Interviewer: The target is a DUF2508 family protein from Clostridia, with this sequence: MIKTKTKQEAKAGGKPTAMTVKDELRRIMAEMDCARNHFDQAVDPVLIDCYIYEINAAQLRYQFLLRRIKSQEL

The starting minibinder is: NEEEEEIERIEKEIEILILSIAIEIIEKARENGHRRSFRLILKLVVNPAGIVGDEDKAEELKRIVDSDDEDGDEGYEALKDIVKRLLEELQ

Predicted starting complex, target first:
């Protein structure tokens, strides 16, 4: 009889679940949207560049997360 | 399964957001005549092009990046056109 196949094992297993991945993706999307709103309001060219860098950094985190997702699939 | 399908939906939303932001950045750079943001715009646009996997558009972007015409409105229009076509492909 196998009693070890429960949701608690997935929770205790230490590997990220699909729900954790969704949370990370939504956080990245929120960071991009926040940077976009700041960029839209910015007038100073240096500040505009800063927000563009922030958007690019969020995109790189997205690409890294995509690699993690693909490497975890069998 | 539903979880994997939802993740794919969120990924598509992020890619659409990235392309929409690229268009906004290009337009703001054109309006203000600020050319120093051009390289940053290219990095943002080139990366989404790689995601969509459109090799013809990726090659055109590389040609524009290698061009000496950094001051031309033609360069910004070409970038904007490519990004809009990529956005259409995702939608």
């Amino acid at each position: 009889m196998i009693k070890t196949k429960t949701k608690q094992e997935a929770k205790a297993g230490g590997k990220p679940t699909a729900m954790t991945v969704k949370d990370e993706l939504r956080r990245i999307m929120a960071e991009m949207d926040c940077a976009r709103n700041h960029f839209d309001q910015a007038v100073d060219p240096v500040l505009i560049d800063c927000y563009i860098y922030e958007i690019n950094a969020a995109q790189l985190r997205y690409q890294f997360l995509l690699r993690r997702i693909k490497s975890q699939e069998l | 399964n539903e979880e994997e399908e939802e993740i794919e939906r969120i990924e598509k939303e992020i890619e659409i957001l990235i392309l929409s932001i690229a268009i906004e950045i290009i337009e703001k750079a054109r309006e203000n005549g600020h050319r120093r943001s051009f390289r940053l715009i290219l990095k943002l646009v080139v990366n989404p092009a790689g995601i969509v996997g459109d090799e013809d558009k990726a090659e055109e972007l590389k040609r524009i990046v290698d061009s000496d015409d950094e001051d031309g409105d033609e360069g910004y229009e070409a970038l904007k056109d490519i990004v809009k076509r990529l956005l259409e492909e995702l939608q």

Designer: Everything said here about structures and binding comes from computational predictions, not measurements.

Interviewer: Does E27K/N47T in the binder impair binding to the target?

Designer: No, predicted binding stays about the same. Binder position 27 makes no lasting target contact with either charge. On the second helix, N47 only grazes target Q59, whereas threonine rests against Q59 and Q63, while binder L40 loses target D49. The starting design remains the parent, the one that receives the next mutations.

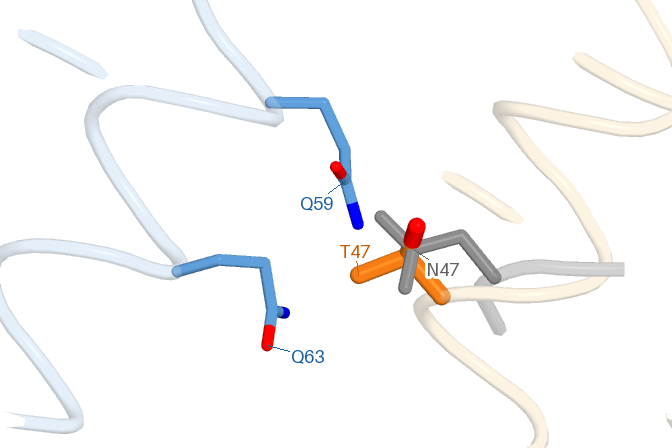
Binder mutation N47T, with the old side chain in gray, the new one in orange and target Q59 and Q63 in blue. These views use one predicted model apiece and draw its polar contacts as dashes; only those that persist from model to model count as bonds in the text.

Interviewer: Does binding get worse or better with the K28R/P48L variant?

Designer: Better, most likely, and it becomes the parent. Binder K28 hydrogen-bonds to the backbone of target F39, D40 and A42; arginine keeps only the bond to F39. Binder P48 lies against target Q59, while leucine just brushes Y62 and Q63. Those contacts hardly explain a gain, though binder L17, I18 and I21 add packing. Removing a proline may steady the second helix, but neither mutation can be credited alone.

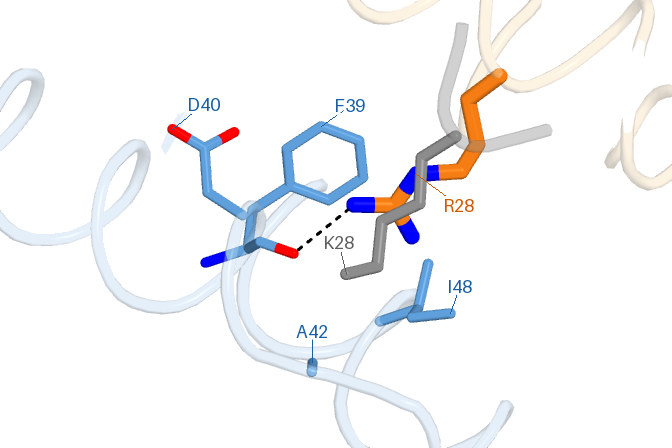
Binder mutation K28R beside target F39, D40, A42 and I48.

Interviewer: What happens to binding when the binder carries E24R/R35Y?

Designer: It probably deteriorates. Binder E24 forms a salt bridge with target R36, and arginine trades that for one with D40. Binder R35 pairs with target D49 and hydrogen-bonds to the backbone of P45, whereas tyrosine finds no stable partner. Binder F38 and I41 also lose packing. The new salt bridge seems too little to repay these losses.

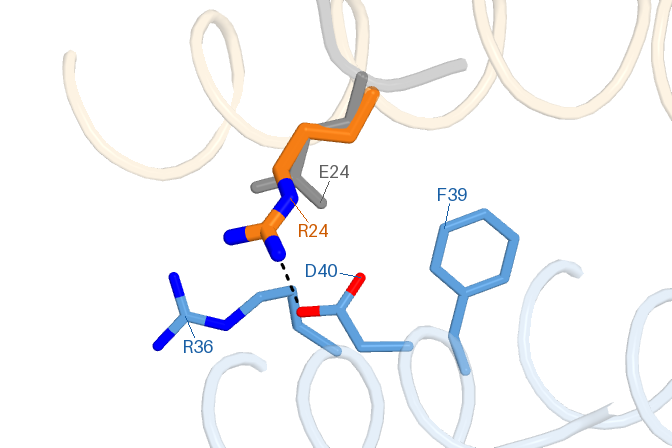
Binder mutation E24R with target R36, F39 and D40.

Interviewer: Does K43E impair binding?

Designer: Yes, binding is predicted to suffer. Binder K43 has no persistent target contact, and glutamate only skims target N56. Elsewhere, binder R35 lets go of target P45, and binder F38 of target F39. The cost may be indirect, since the mutated site explains little.

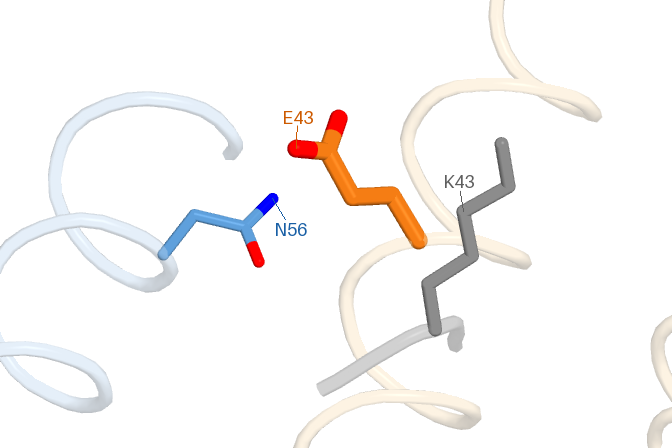
Binder mutation K43E near target N56.

Interviewer: Is binding worse or better with the I25L variant?

Designer: Better, most likely. Both side chains sit against target F39 and I52 from the first helix, but with leucine, binder I21 and E24 also reach F39, and binder I14 reaches target M32. Some other packing goes, including binder R28 against F39. Leucine branches farther from the backbone and suits helices better, which may help this stretch settle on the hydrophobic patch. The parent now carries I25L/K28R/P48L.

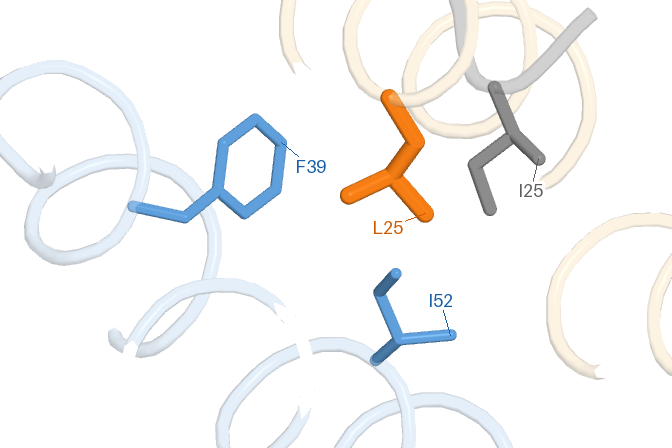
Binder mutation I25L with target F39 and I52.

Interviewer: What happens when this parent carries N47T alone?

Designer: Binding probably stays level. Binder N47 now hydrogen-bonds to target Q59, and threonine replaces that bond with packing on the same residue. It looks like an even exchange, and the parent keeps asparagine.

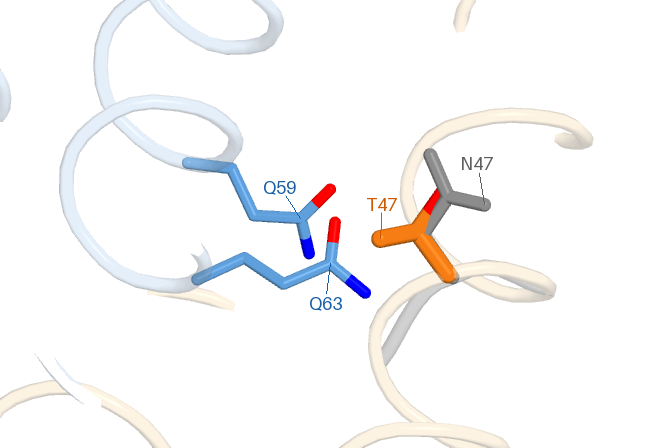
Binder mutation N47T beside target Q59 and Q63.

Interviewer: Does E11I/L40K impair binding?

Designer: Yes, predicted binding weakens. Binder E11 packs against target Y62 and L66, with a backbone hydrogen bond to Y62; isoleucine loses Y62 and touches target L25 instead. Binder L40 lies across target D49, I52 and Y53, its backbone bonded to N56. Lysine gains a salt bridge to D49 and a hydrogen bond to Y53, but loses the N56 bond and some packing. Either mutation could be responsible.

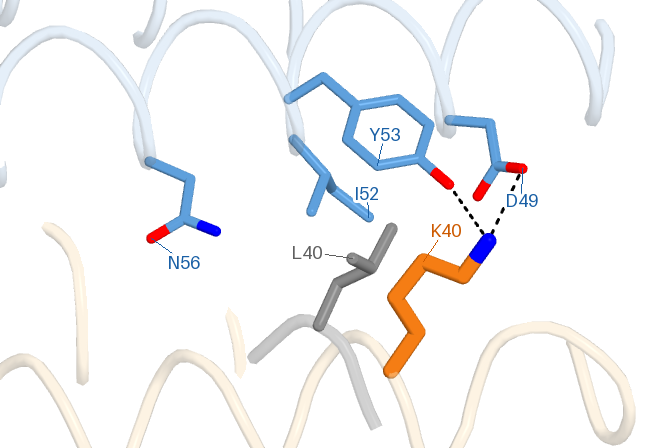
Binder mutation L40K among target D49, I52, Y53 and N56.

Interviewer: Does binding get worse or better with G50E?

Designer: Most likely neither. Binder position 50, in the second helix, makes no consistent target contact as glycine or glutamate, which may be why the added charge matters little. The parent is unchanged.

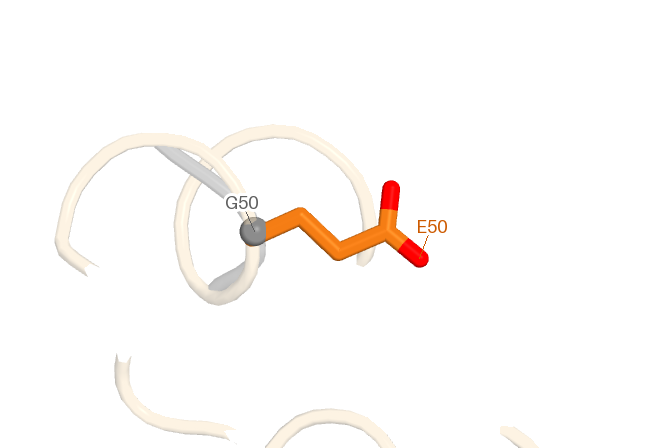
Binder mutation G50E, with no target residue close enough to draw.

Interviewer: What happens when K43E goes into the current parent?

Designer: Binding probably stays level. Lysine and glutamate both just graze target N56, while target F39 exchanges binder I21 and E24 for R28. The same mutation is unfavorable in the earlier parent, so its effect seems to depend on context. It is not carried forward.

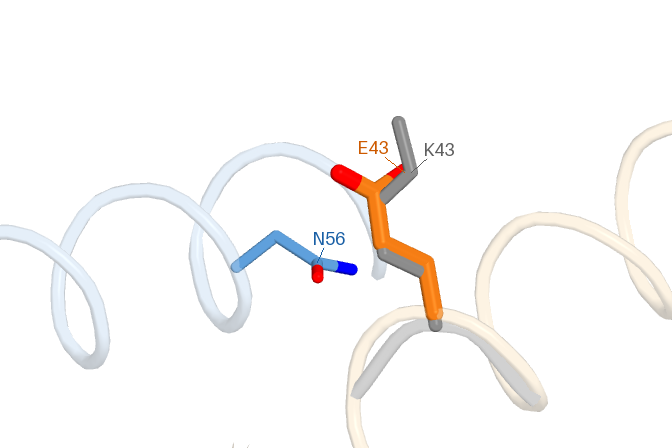
Binder mutation K43E alongside target N56.

Interviewer: Does L17F/L40K impair binding?

Designer: Yes, and the predicted loss is large. Binder L17 rests on target M29 and M32, and phenylalanine extends to D33 and R36 as well. Binder K40 keeps leucine's contacts and adds a salt bridge to target D49. However, binder I14 loses target M32, and binder I21 and E24 lose target F39. The bulky ring may disturb the fit, or lysine may suit a partly hydrophobic site poorly, but the contacts don't account for so large a drop.

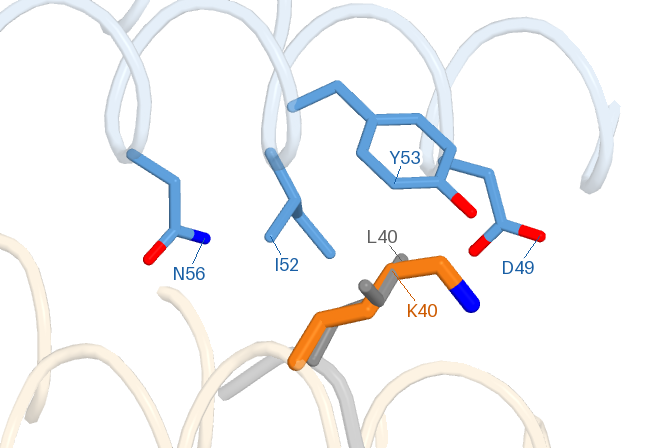
Binder mutation L40K with target D49, I52, Y53 and N56.

Interviewer: Is binding worse or better with the L17S/L40A variant?

Designer: Far worse, most likely. Binder S17 scarcely reaches target M29, M32 and D33, and binder A40 only brushes target I52 and N56. Binder R28 also loses its hydrogen bond to the backbone of target D40. Both leucines cover nonpolar surface that these short side chains presumably leave exposed, though their shares of the loss can't be separated.

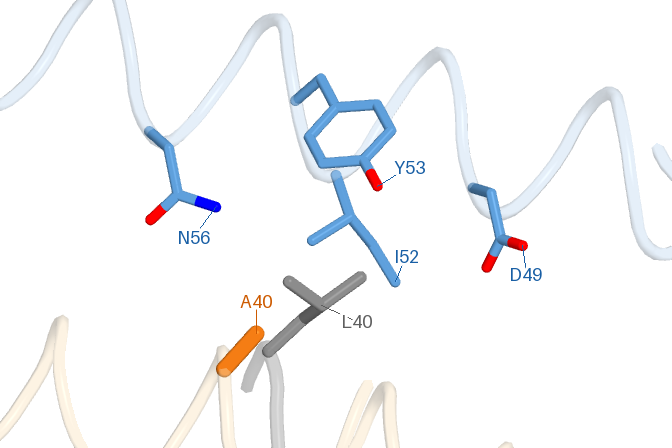
Binder mutation L40A facing target D49, I52, Y53 and N56.

Interviewer: What happens when the binder carries S67N?

Designer: Binding is expected to stay level. This binder loop position has no regular contact with the target as serine or asparagine, so swapping small polar groups plausibly changes little. The parent keeps serine.

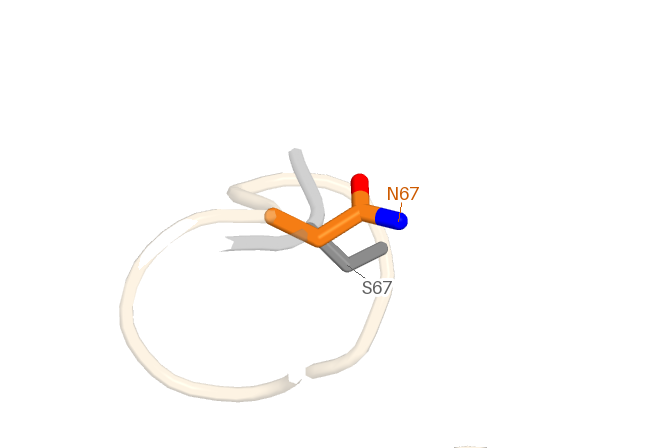
Binder mutation S67N, with no target residue near enough to show.

Interviewer: Does I7Y/I41V impair binding?

Designer: Yes, modelled binding is weaker. Binder I7, early in the first helix, sits on target A18, V21 and K22; tyrosine leaves A18 and reaches target L25 and I69. Binder E3, E11 and I14 each lose some packing, suggesting that the ring shifts the helix, despite new contacts at binder L25 and N32. Binder V41 still touches target I52, as isoleucine does, but could share the blame.

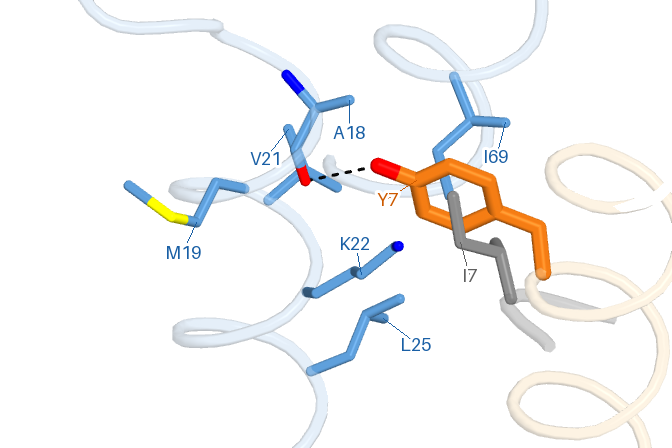
Binder mutation I7Y with target A18, V21, K22, L25 and I69.

Interviewer: Does binding get worse or better with L17N/L44I?

Designer: Worse, most likely. Binder N17 keeps target M29 and hydrogen-bonds to target R36, but gives up M32. Binder I44 retains leucine's packing on target I55 and N56 and its backbone bond to Q59, yet no longer packs against Q59. Binder L40 also loses its bond to N56. A polar amide may be a poor partner for methionines, although neither mutation is isolated.

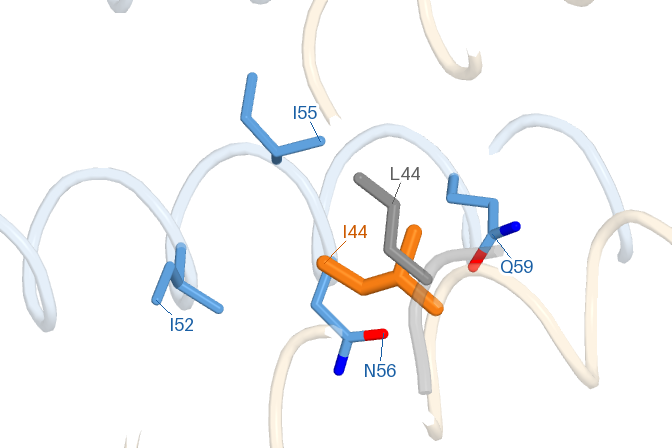
Binder mutation L44I beside target I52, I55, N56 and Q59.

Interviewer: What happens to binding with E13A?

Designer: It probably stays level. Binder position 13, on the first helix, makes only glancing contact with target M29 either way, so the glutamate seems to contribute little. The parent stays as it is.

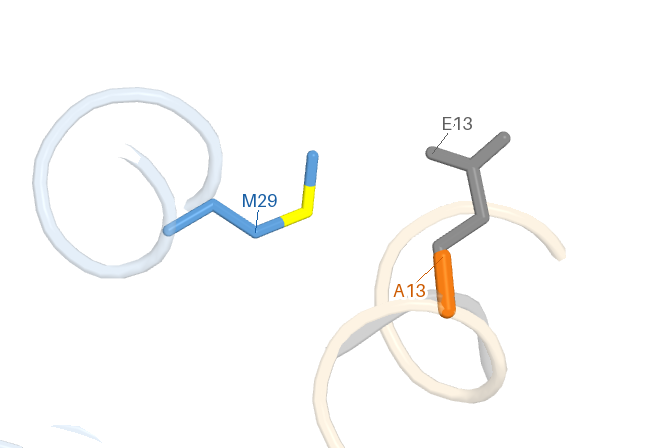
Binder mutation E13A near target M29.

Interviewer: Does L25I/I41M impair binding?

Designer: No, predicted binding is about the same, and the parent is retained. Binder I25 still meets target F39 and I52, but the packing that binder I14, I21 and E24 gain with leucine disappears. Binder M41 leaves target I52 and lightly touches N56 and Q59. Since I25L alone is favorable, methionine may offset its reversal, though the contacts don't show how.

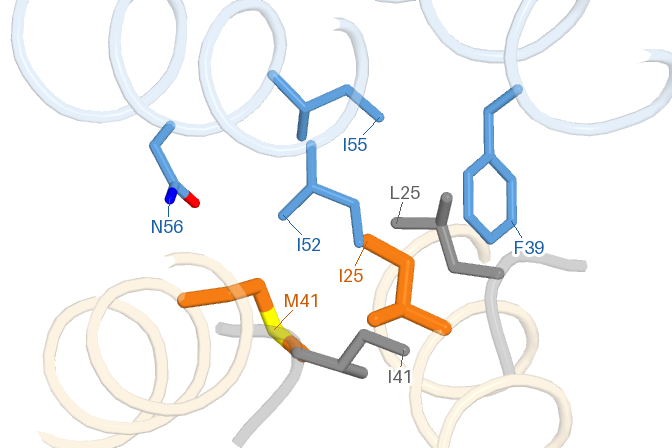
Binder mutations L25I/I41M with target F39, I52, I55 and N56.

Interviewer: Which design comes out best overall?

Designer: The I25L/K28R/P48L variant, predicted to bind far better than the start, with a confidently modelled interface. Its sequence is: NEEEEEIERIEKEIEILILSIAIELIERARENGHRRSFRLILKLVVNLAGIVGDEDKAEELKRIVDSDDEDGDEGYEALKDIVKRLLEELQ

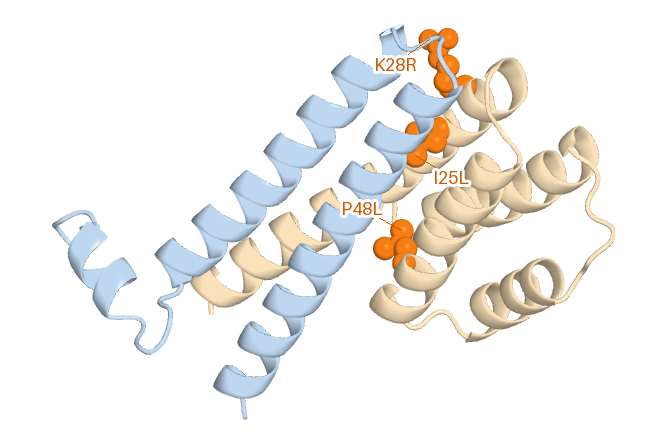
The whole final complex, with the target in pale blue, the binder in pale orange and the side chains that differ from the start as orange spheres.

Interviewer: What does this target want from a binder?

Designer: The predictions favor two helices presenting medium-sized aliphatic side chains. On the first, binder I7, I10, I14, L17, I18, I21 and L25 follow a target surface running from A18 and V21 past M29 and M32 to F39 and I52. Leucine at binder position 25 is the one gain traced to a single mutation. On the second, binder L40, I41, L44 and I51 cover target I52, Y53, I55, Q59 and Y62. Arginine at binder position 28 and leucine in place of proline at 48 are favored as a pair.

Polar contacts border that core. Binder E3 and E6 pair with target K22, E6 also with target R26, and binder E24 with target R36. Binder R36 and S37 engage target D49, binder E15 bonds to target Y62, and binder R28 to the backbone of target D40. The substitutions at binder positions 13, 27, 47, 50 and 67 make little predicted difference.

The predictions argue against aromatic or small polar residues at binder position 17 and lysine or alanine at 40, and against the variants containing I7Y, E11I or E24R/R35Y, although all that evidence comes from paired mutations. K43E is neutral at best. Above all, they favor preserving the close hydrophobic fit over trading it for an extra salt bridge or hydrogen bond.